# Mutating a minibinder against a bacterial four helix bundle protein

The target is a bacterial four helix bundle protein.

Target sequence: MELIGYKRLIVWQKTDELALLIYKITASFPKSEIFSLTSQLRRAALSVPTNIVEGYARNSRIEFKRFIVIALGSLAETKYLLDVSFRLKYIDEGVCNKAMYVADESGRLLWKLYRSIK

Starting binder: MLERLLRRYSEEGTAEALRDLQRFLREAMQPPWEADPRGVSEEEKQDFLDEAARILLEHYRAHR

The two are predicted to dock like this:
């Protein structure tokens, strides 16, 4: 299948990968967290590619940059909550490091896109 | 954490609340000047943090 629109953006592909990984990781979190950490982490992670898509749909370079800033904020929250998840022992060091690696790549791609827009 | 910092700044509007938000953003967004500071002044870094805080607050208020 040929990728169309925003799905051609490498930054979207990487942030989408992160969001799906977060959903996989949080599936094993304690049920007590369903409406707390699990929902917060999933919301933050999904917000990253969502804001890229919304920004891509705008017909304005200025607005696209604004949505990239929002995506960076959501990514920062995702990384914060991943670290909290590790400190609460909901994920081990290996799982945390893997997710952080994908998050760090996402961040580098987001910053590259941000700086490319005049 | 970001939602809590944005809620506090939205409700209080104090310089302290803004500084706390911007400290989090500077540390957590990992701007490229942390790895490569060439050609980026302290004023440019602060300008970004001011604009980012404004953008994020507006978004938070619109979607809460």
């Amino acid at each position: 299948m040929e990728l169309i629109g925003y799905k051609r953006l490498i930054v979207w592909q990487k942030t989408d990968e992160l969001a799906l990984l977060i959903y996989k990781i949080t599936a094993s979190f304690p049920k007590s967290e369903i409406f707390s950490l699990t929902s917060q982490l999933r919301r933050a992670a999904l917000s990253v590619p969502t804001n890229i898509v919304e920004g891509y749909a705008r017909n304005s370079r200025i607005e696209f940059k604004r949505f990239i800033v929002i995506a960076l904020g959501s990514l920062a929250e995702t990384k914060y909550l991943l670290d909290v998840s590790f400190r609460l022992k909901y994920i081990d060091e290996g799982v945390c490091n893997k997710a952080m690696y994908v998050a760090d790549e996402s961040g580098r791609l987001l910053w590259k896109l941000y700086r490319s827009i005049k | 954490m970001l939602e809590r910092l944005l809620r506090r700044y939205s409700e209080e509007g104090t310089a302290e609340a803004l500084r706390d938000l911007q400290r989090f953003l500077r540390e957590a967004m990992q701007p490229p000047w942390e790895a490569d500071p060439r050609g980026v002044s302290e004023e440019e870094k602060q300008d970004f943090l001011d604009e980012a805080a404004r953008i994020l607050l507006e978004h938070y208020r619109a979607h809460r």

All structures and binding effects here are computed by a model, not measured.

## Step 1: E3F+A28G+M29A

E3F+A28G+M29A scores far below the starting design. The binder loses Glu3's salt bridge to target Arg43, Ala28's packing against target Ala76, and Met29's contacts with target Leu72 and Trp111. It adopts a different pose, with Ala29 only grazing target Arg58 and Arg66. Trimming two side chains in helix 2 may remove surface that holds the binder in place.

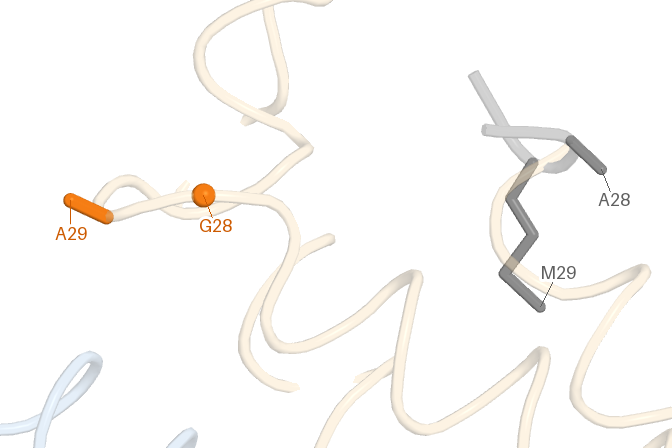
M29A and A28G, with the old binder overlaid on the new pose; old side chains are gray, new ones orange and target residues blue, though none is near enough to appear here. The close-ups each come from a single predicted structure, whose polar contacts are dashed; some don't hold up in repeat predictions, and the text doesn't count them.

## Step 2: M1R+F48V+A52R

M1R+F48V+A52R gives a large predicted loss against the start. In the starting binder, Met1 rests on target Tyr80, Phe48 lies against target Trp111 and Tyr114, and Ala52 just reaches target Val69. The variant cannot be placed reliably. Plausibly, valine covers too little of the aromatic pair, and the arginines bring charge to largely nonpolar spots.

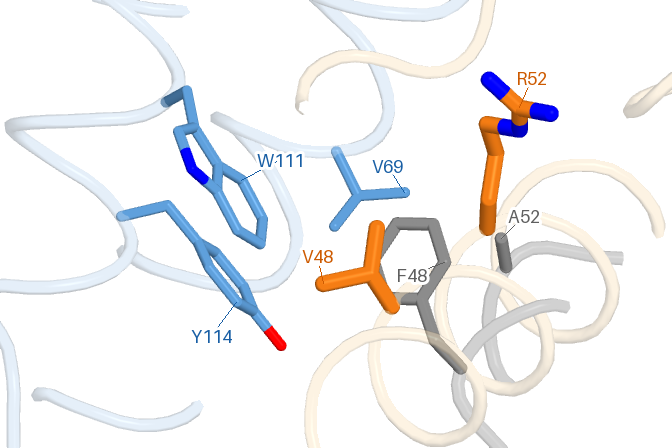
F48V and A52R with target Val69, Trp111 and Tyr114.

## Step 3: F24R+A28Q+H59R

F24R+A28Q+H59R is predicted to be very damaging to the starting design. Binder Arg24 gives up phenylalanine's packing on target Ala76 and Tyr80, and Gln28 hardly reaches that alanine, while Arg59 still meets target Ile70. The binder's backbone hydrogen bonds to target Glu77 and Trp111 also disappear. New contacts, including a salt bridge from binder Asp36 to target Arg115, do not compensate.

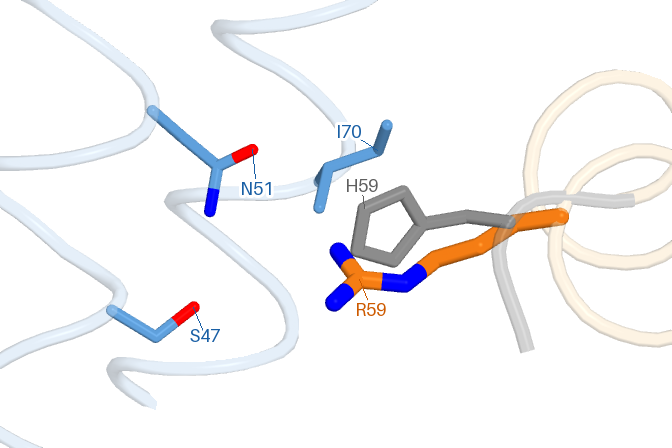
H59R with target Ser47, Asn51 and Ile70.

## Step 4: E3D+I55F+L56P

With E3D+I55F+L56P, the binder scores far below the start. Its original Ile55 and Leu56 cover the patch around target Ile70, and its Glu3 pairs with target Arg43. No dependable pose emerges to show new contacts. Proline lacks the amide hydrogen a helix needs, so distortion of binder helix 3 is one likely contributor.

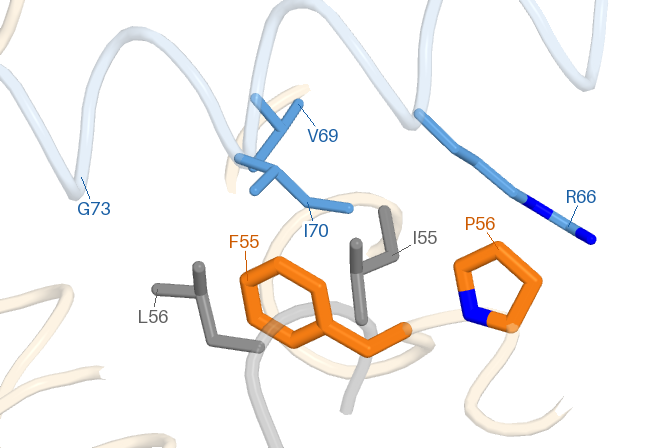
I55F and L56P with target Arg66, Val69, Ile70 and Gly73.

## Step 5: P32V+F48R+L56F

P32V+F48R+L56F brings a large predicted loss relative to the start. Binder Pro32 and Phe48 originally share target Trp111, while binder Leu56 touches target Ile70. The variant's placement is uncertain, but a flexible, charged arginine may be a poor substitute for a ring on this aromatic surface.

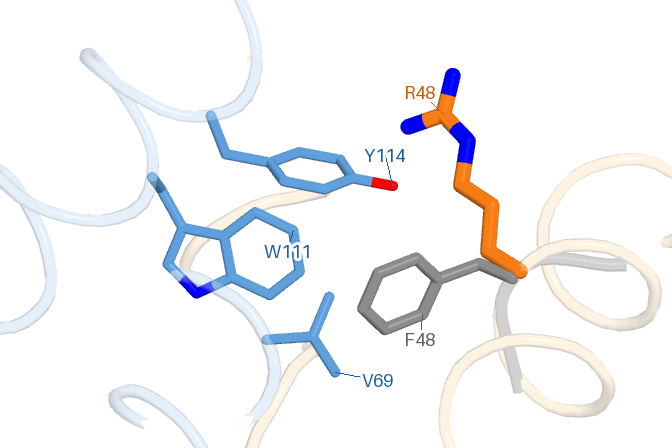
F48R, overlaid on the earlier design's pose, with target Val69, Trp111 and Tyr114.

## Step 6: L2I+F48V+L56P

L2I+F48V+L56P scores far below the start. The model finds no convincing arrangement, so it is unclear whether binder Ile2 could keep leucine's fit against target Gly73 and Glu77. A smaller side chain at binder position 48 and a proline in helix 3 are both plausible causes.

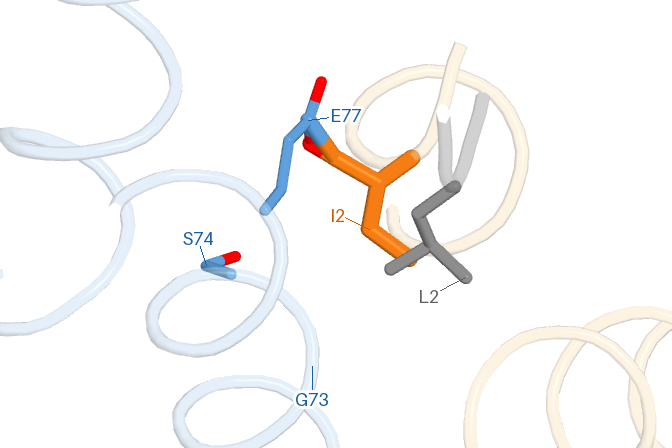
L2I with target Gly73, Ser74 and Glu77.

## Step 7: F24L+M29W+F48T

For F24L+M29W+F48T, the predicted loss against the start is large. The binder gives up the rings that meet target Tyr80, Trp111 and Tyr114, and swaps the flexible methionine beside target Leu72 for a bulky indole. With no trustworthy pose, lost packing and crowding remain guesses.

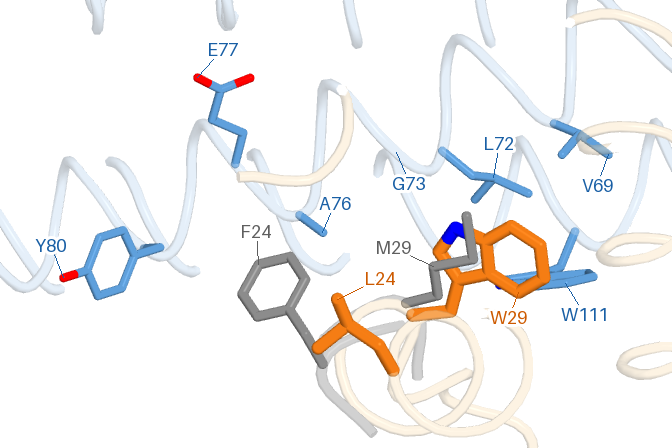
M29W and F24L with target residues including Leu72, Ala76, Tyr80 and Trp111.

## Step 8: L2Q+E3A+F48L

L2Q+E3A+F48L is predicted to be strongly damaging to the starting design. Binder Gln2 only brushes target Glu77, and Ala3 cannot form the salt bridge to target Arg43. Binder Leu48 meets target Tyr114 and Arg115 but misses Trp111. As the pose shifts, binder Met29 gains target Leu75 and Ala76, while binder Phe24 leaves target Tyr80. Hydrophobicity alone may not suffice at position 48.

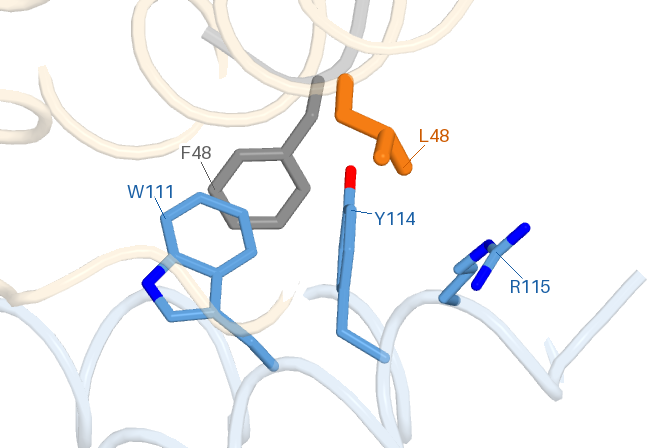
F48L with target Trp111, Tyr114 and Arg115, the old binder overlaid on the new pose.

## Step 9: M1R+F48M+L56S

M1R+F48M+L56S scores far below the start. The three original binder residues offer nonpolar surface to target Tyr80, Trp111 and Ile70, respectively. Arginine and serine make two of these sites polar, and methionine lacks phenylalanine's flat face. That may explain the result, though the variant's pose is too uncertain to confirm it.

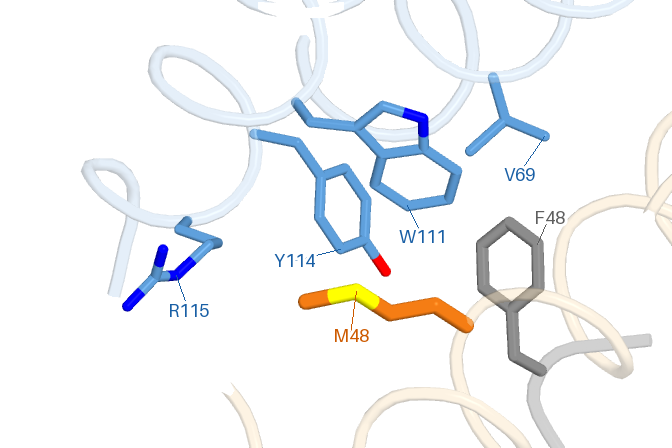
F48M with target Val69, Trp111, Tyr114 and Arg115.

## Step 10: L2H+F24E+P31W

L2H+F24E+P31W gives a predicted gain over the start and becomes the best design so far. Binder His2 hydrogen bonds to target Glu77, while Glu24 loses phenylalanine's packing and finds no stable partner. Binder Trp31 lies against target Asp104, whereas Pro31 touched target Trp111.

The pose shifts, bringing binder Met29 and Trp33 against target Trp111 and binder Pro32 against target Gly107. This repacking may outweigh the losses, which include binder Glu3's salt bridge and Met29's backbone hydrogen bond. All three mutations carry forward.

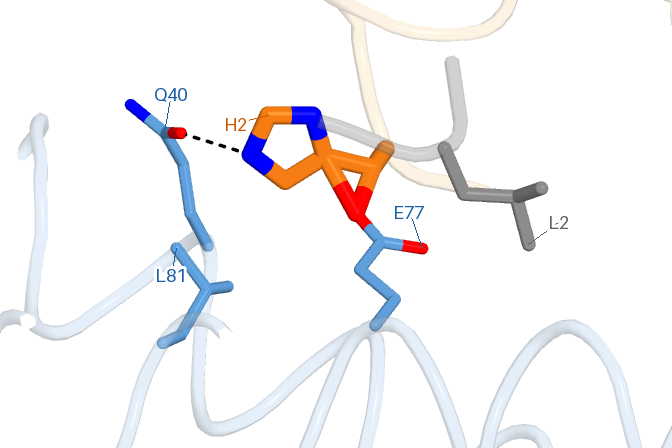
L2H with target Gln40, Glu77 and Leu81, the old binder overlaid on the new pose.

## Step 11: H2R+E44Q+F48V

H2R+E44Q+F48V scores far below the step 10 design. Binder Arg2 loses histidine's hold on target Glu77, and Gln44 loses glutamate's contact with target Trp111 and salt bridge to Arg115. Binder Val48 still touches target Trp111 and Tyr114 but falls short of Leu72. The pose also moves, separating binder Trp31 and Pro32 from target Asp104 and Gly107, so the harm may be spread across the interface.

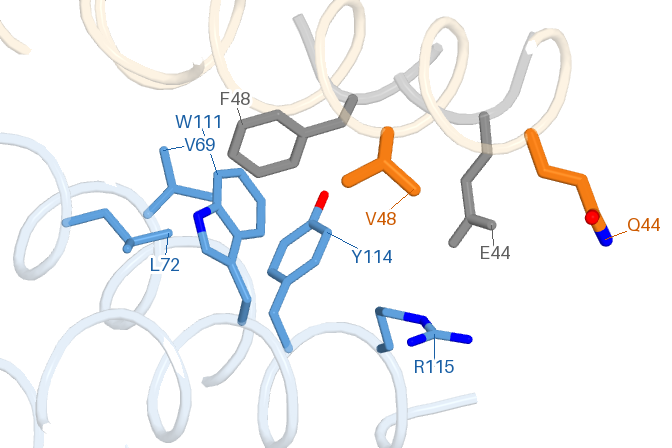
F48V and E44Q with target Val69, Leu72, Trp111, Tyr114 and Arg115.

## Step 12: H2L+E24F+E44Q

H2L+E24F+E44Q scores above the step 10 design and is carried forward as the best design so far. Two mutations restore starting residues: binder Leu2 again fits against target Gly73 and Glu77, with a backbone hydrogen bond to the latter, and binder Phe24 again covers target Ala76 and Tyr80. Small glycine and alanine residues probably leave room on the target helix for these hydrophobic side chains.

Binder Gln44 gives up the salt bridge to target Arg115 and now only grazes it. E44Q also appears in step 11, and its own effect is unresolved.

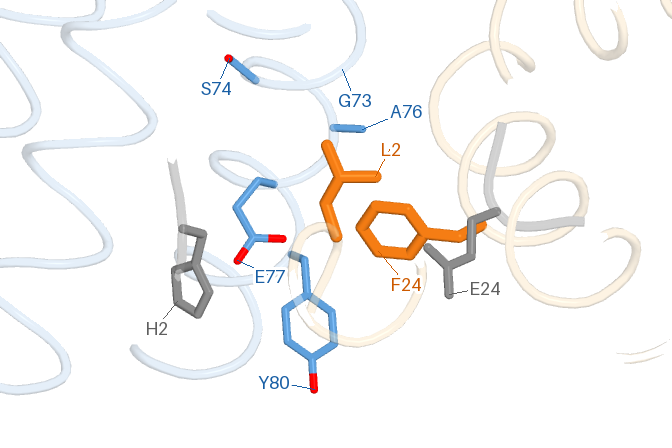
H2L and E24F with target Gly73, Ser74, Ala76, Glu77 and Tyr80, the old binder overlaid on the new pose.

## Step 13: W31D+W33F+H59D

W31D+W33F+H59D is predicted to be tolerated, about level with the step 12 design, and is not kept. Binder Asp31 stays against target Asp104, where repulsion may be offset by a new salt bridge to target Arg108. Binder Phe33 preserves the aromatic contact with target Trp111, and Asp59 still meets target Ile70. Tryptophan therefore seems replaceable at position 31.

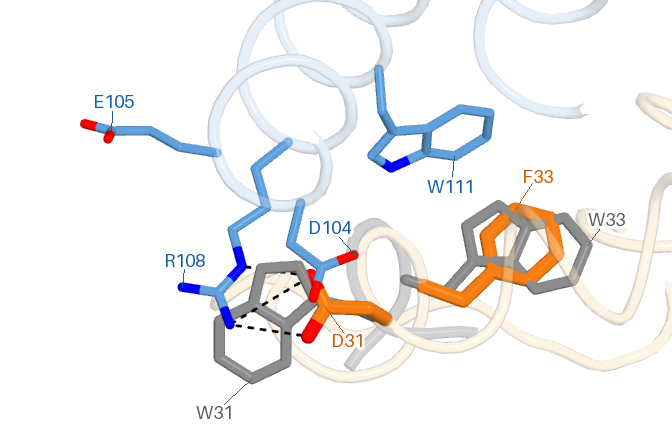
W31D and W33F with target Asp104, Glu105, Arg108 and Trp111.

## Step 14: L2N+A35D+I55W

L2N+A35D+I55W produces a large predicted loss against the best design so far. No reliable pose is found. Polar asparagine may poorly replace binder Leu2 over target Gly73, and tryptophan may be too large for binder Ile55's place among target Arg66, Val69 and Ile70. Whether binder Asp35 could pair with target Arg108, which alanine touched, is unknown.

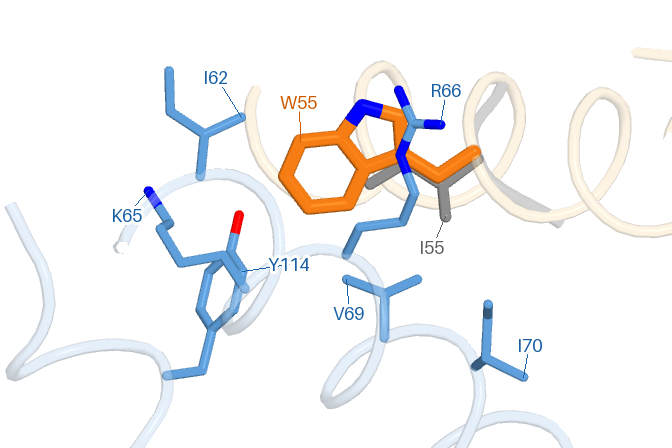
I55W with target residues including Arg66, Val69, Ile70 and Tyr114.

## Step 15: A28M+V40A+F48V

A28M+V40A+F48V scores far below the best design so far. Binder Met28 extends beyond target Ala76 to Lys79 and Tyr80. However, binder Val48 loses target Leu72 and Tyr114, and binder Ala40 and Asp36 both let go of target Trp111. Thinner packing around that tryptophan probably outweighs anything gained elsewhere.

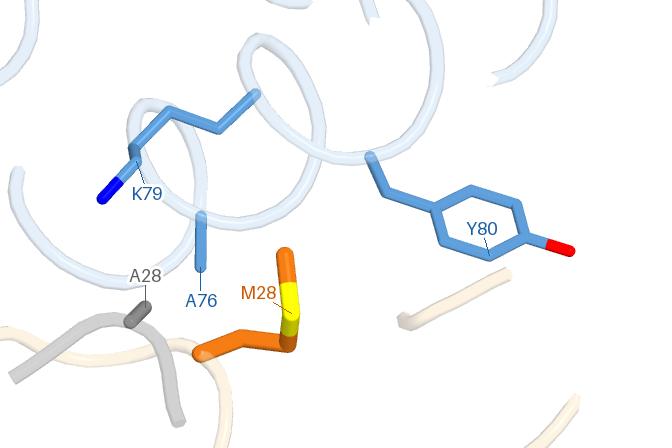
A28M with target Ala76, Lys79 and Tyr80.

## Step 16: S10D+R38Q+H59Q

S10D+R38Q+H59Q scores about the same as the best design so far, which stays in place. Binder position 10 has no lasting target contact in either form, and Gln59 keeps the contact with target Ile70. Binder Gln38 removes a positive charge beside target Arg115, and binder Glu58 gains a salt bridge to target Arg66. Both look favorable, so the contacts do not explain the unchanged result.

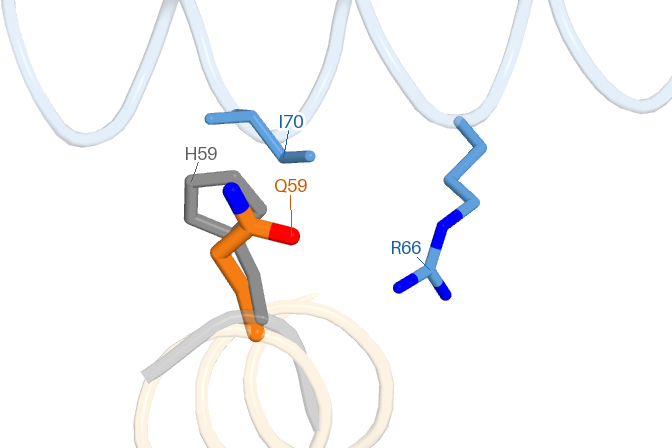
H59Q with target Arg66 and Ile70.

## Step 17: A28S+A35E+H59M

A28S+A35E+H59M is predicted to be very damaging to the best design so far. Binder Ser28 and Met59 retain their partners, target Ala76 and Ile70. Binder Glu35, despite its complementary charge, loses alanine's contact with target Arg108. Helix 2 rearranges its contacts: Trp31 trades target Asp104 for Trp111, Pro32 leaves target Gly107, and Phe24 leaves target Ala76. One or both alanines may help this helix sit closely.

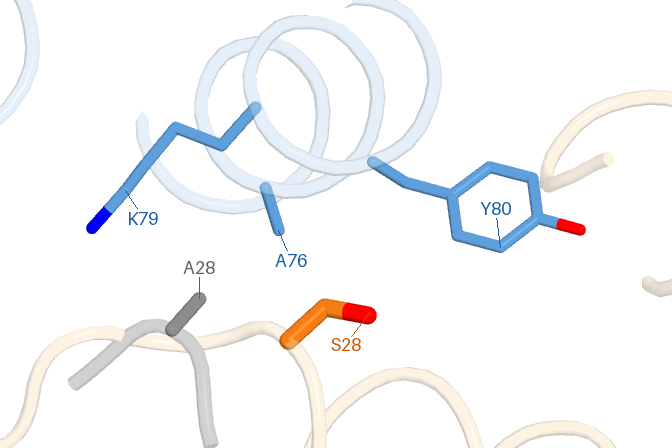
A28S with target Ala76, Lys79 and Tyr80.

## Step 18: M1W+P32Y+D36V

M1W+P32Y+D36V gives a large predicted loss relative to the best design so far. Binder Trp1 keeps methionine's contacts. Binder Tyr32 reaches target Leu72 and Asp104 but loses proline's contact with Trp111. Binder Val36 can make neither aspartate's hydrogen bond to target Trp111 nor its salt bridge to Arg115. The changes around target Trp111 are the likelier cause, though none is tested alone.

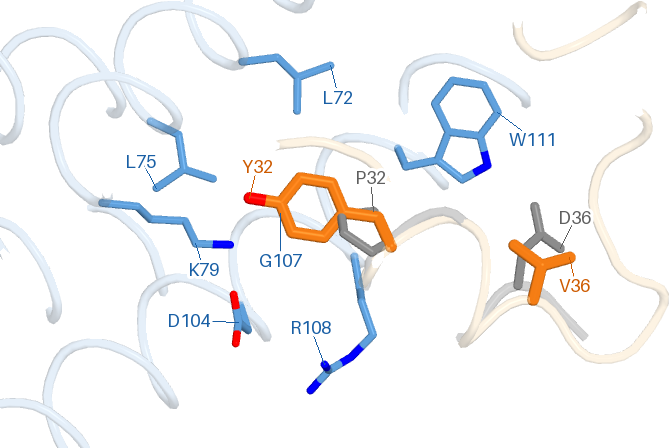
P32Y and D36V with target residues including Leu72, Asp104, Gly107, Arg108 and Trp111.

## Step 19: M1W+L25F+H59E

M1W+L25F+H59E scores far below the best design so far. Binder Trp1 stays on target Tyr80 but here lacks the backbone hydrogen bond to Glu77. Binder Phe25 presses against target Leu72 and Gly73, where leucine made little contact, and binder Leu56 loses that glycine, which suggests crowding. Binder Glu59 still touches target Ile70.

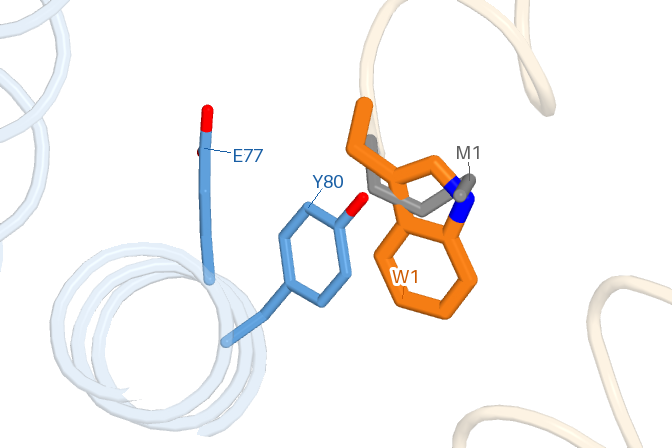
M1W with target Glu77 and Tyr80.

## P31W+E44Q relative to the start

The best design overall comes from step 12. It differs from the start only by P31W+E44Q, scores far above it, and has a confidently predicted interface.

Final binder: MLERLLRRYSEEGTAEALRDLQRFLREAMQWPWEADPRGVSEEQKQDFLDEAARILLEHYRAHR

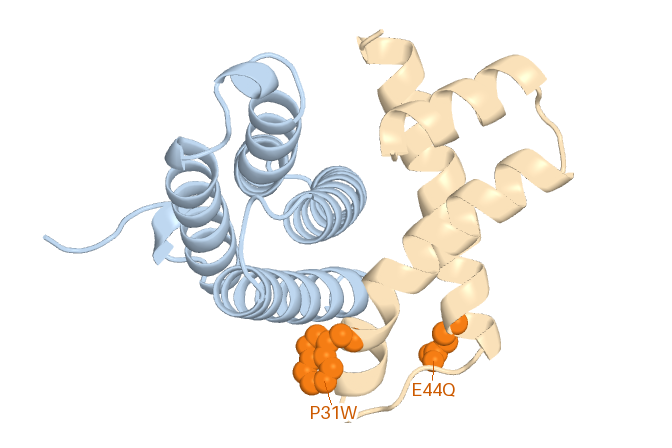
The final complex, with the target pale blue, the binder pale orange and the P31W and E44Q side chains as orange spheres.

## What this target wants from a binder

The predictions favor close packing around target Trp111, supplied by binder Met29, Pro32, Trp33, Val40 and Phe48. An aromatic ring at position 48 spans target Leu72, Trp111 and Tyr114, and every variant replacing it scores far lower, although always alongside other mutations. Binder Asp36 adds a hydrogen bond to target Trp111 and a salt bridge to Arg115.

Along the target's other contacting helix, the favored side chains are hydrophobic: binder Leu2 over target Gly73, Phe24 over target Ala76 and Tyr80, and Ile55 and Leu56 around target Ile70. The backbone of the binder's first two residues hydrogen bonds to target Glu77.

Tryptophan in place of binder Pro31 accompanies both predicted gains, though it is never tested alone and aspartate is tolerated there in combination. Phenylalanine at binder position 33, glutamine at 38, and aspartate or glutamine at 59 also appear tolerated.

Judging from combined mutations, the predictions disfavor shrinking binder Phe48, putting proline in helix 3, removing the acid at position 36, and adding bulk at positions 25, 28, 32, 35 or 55.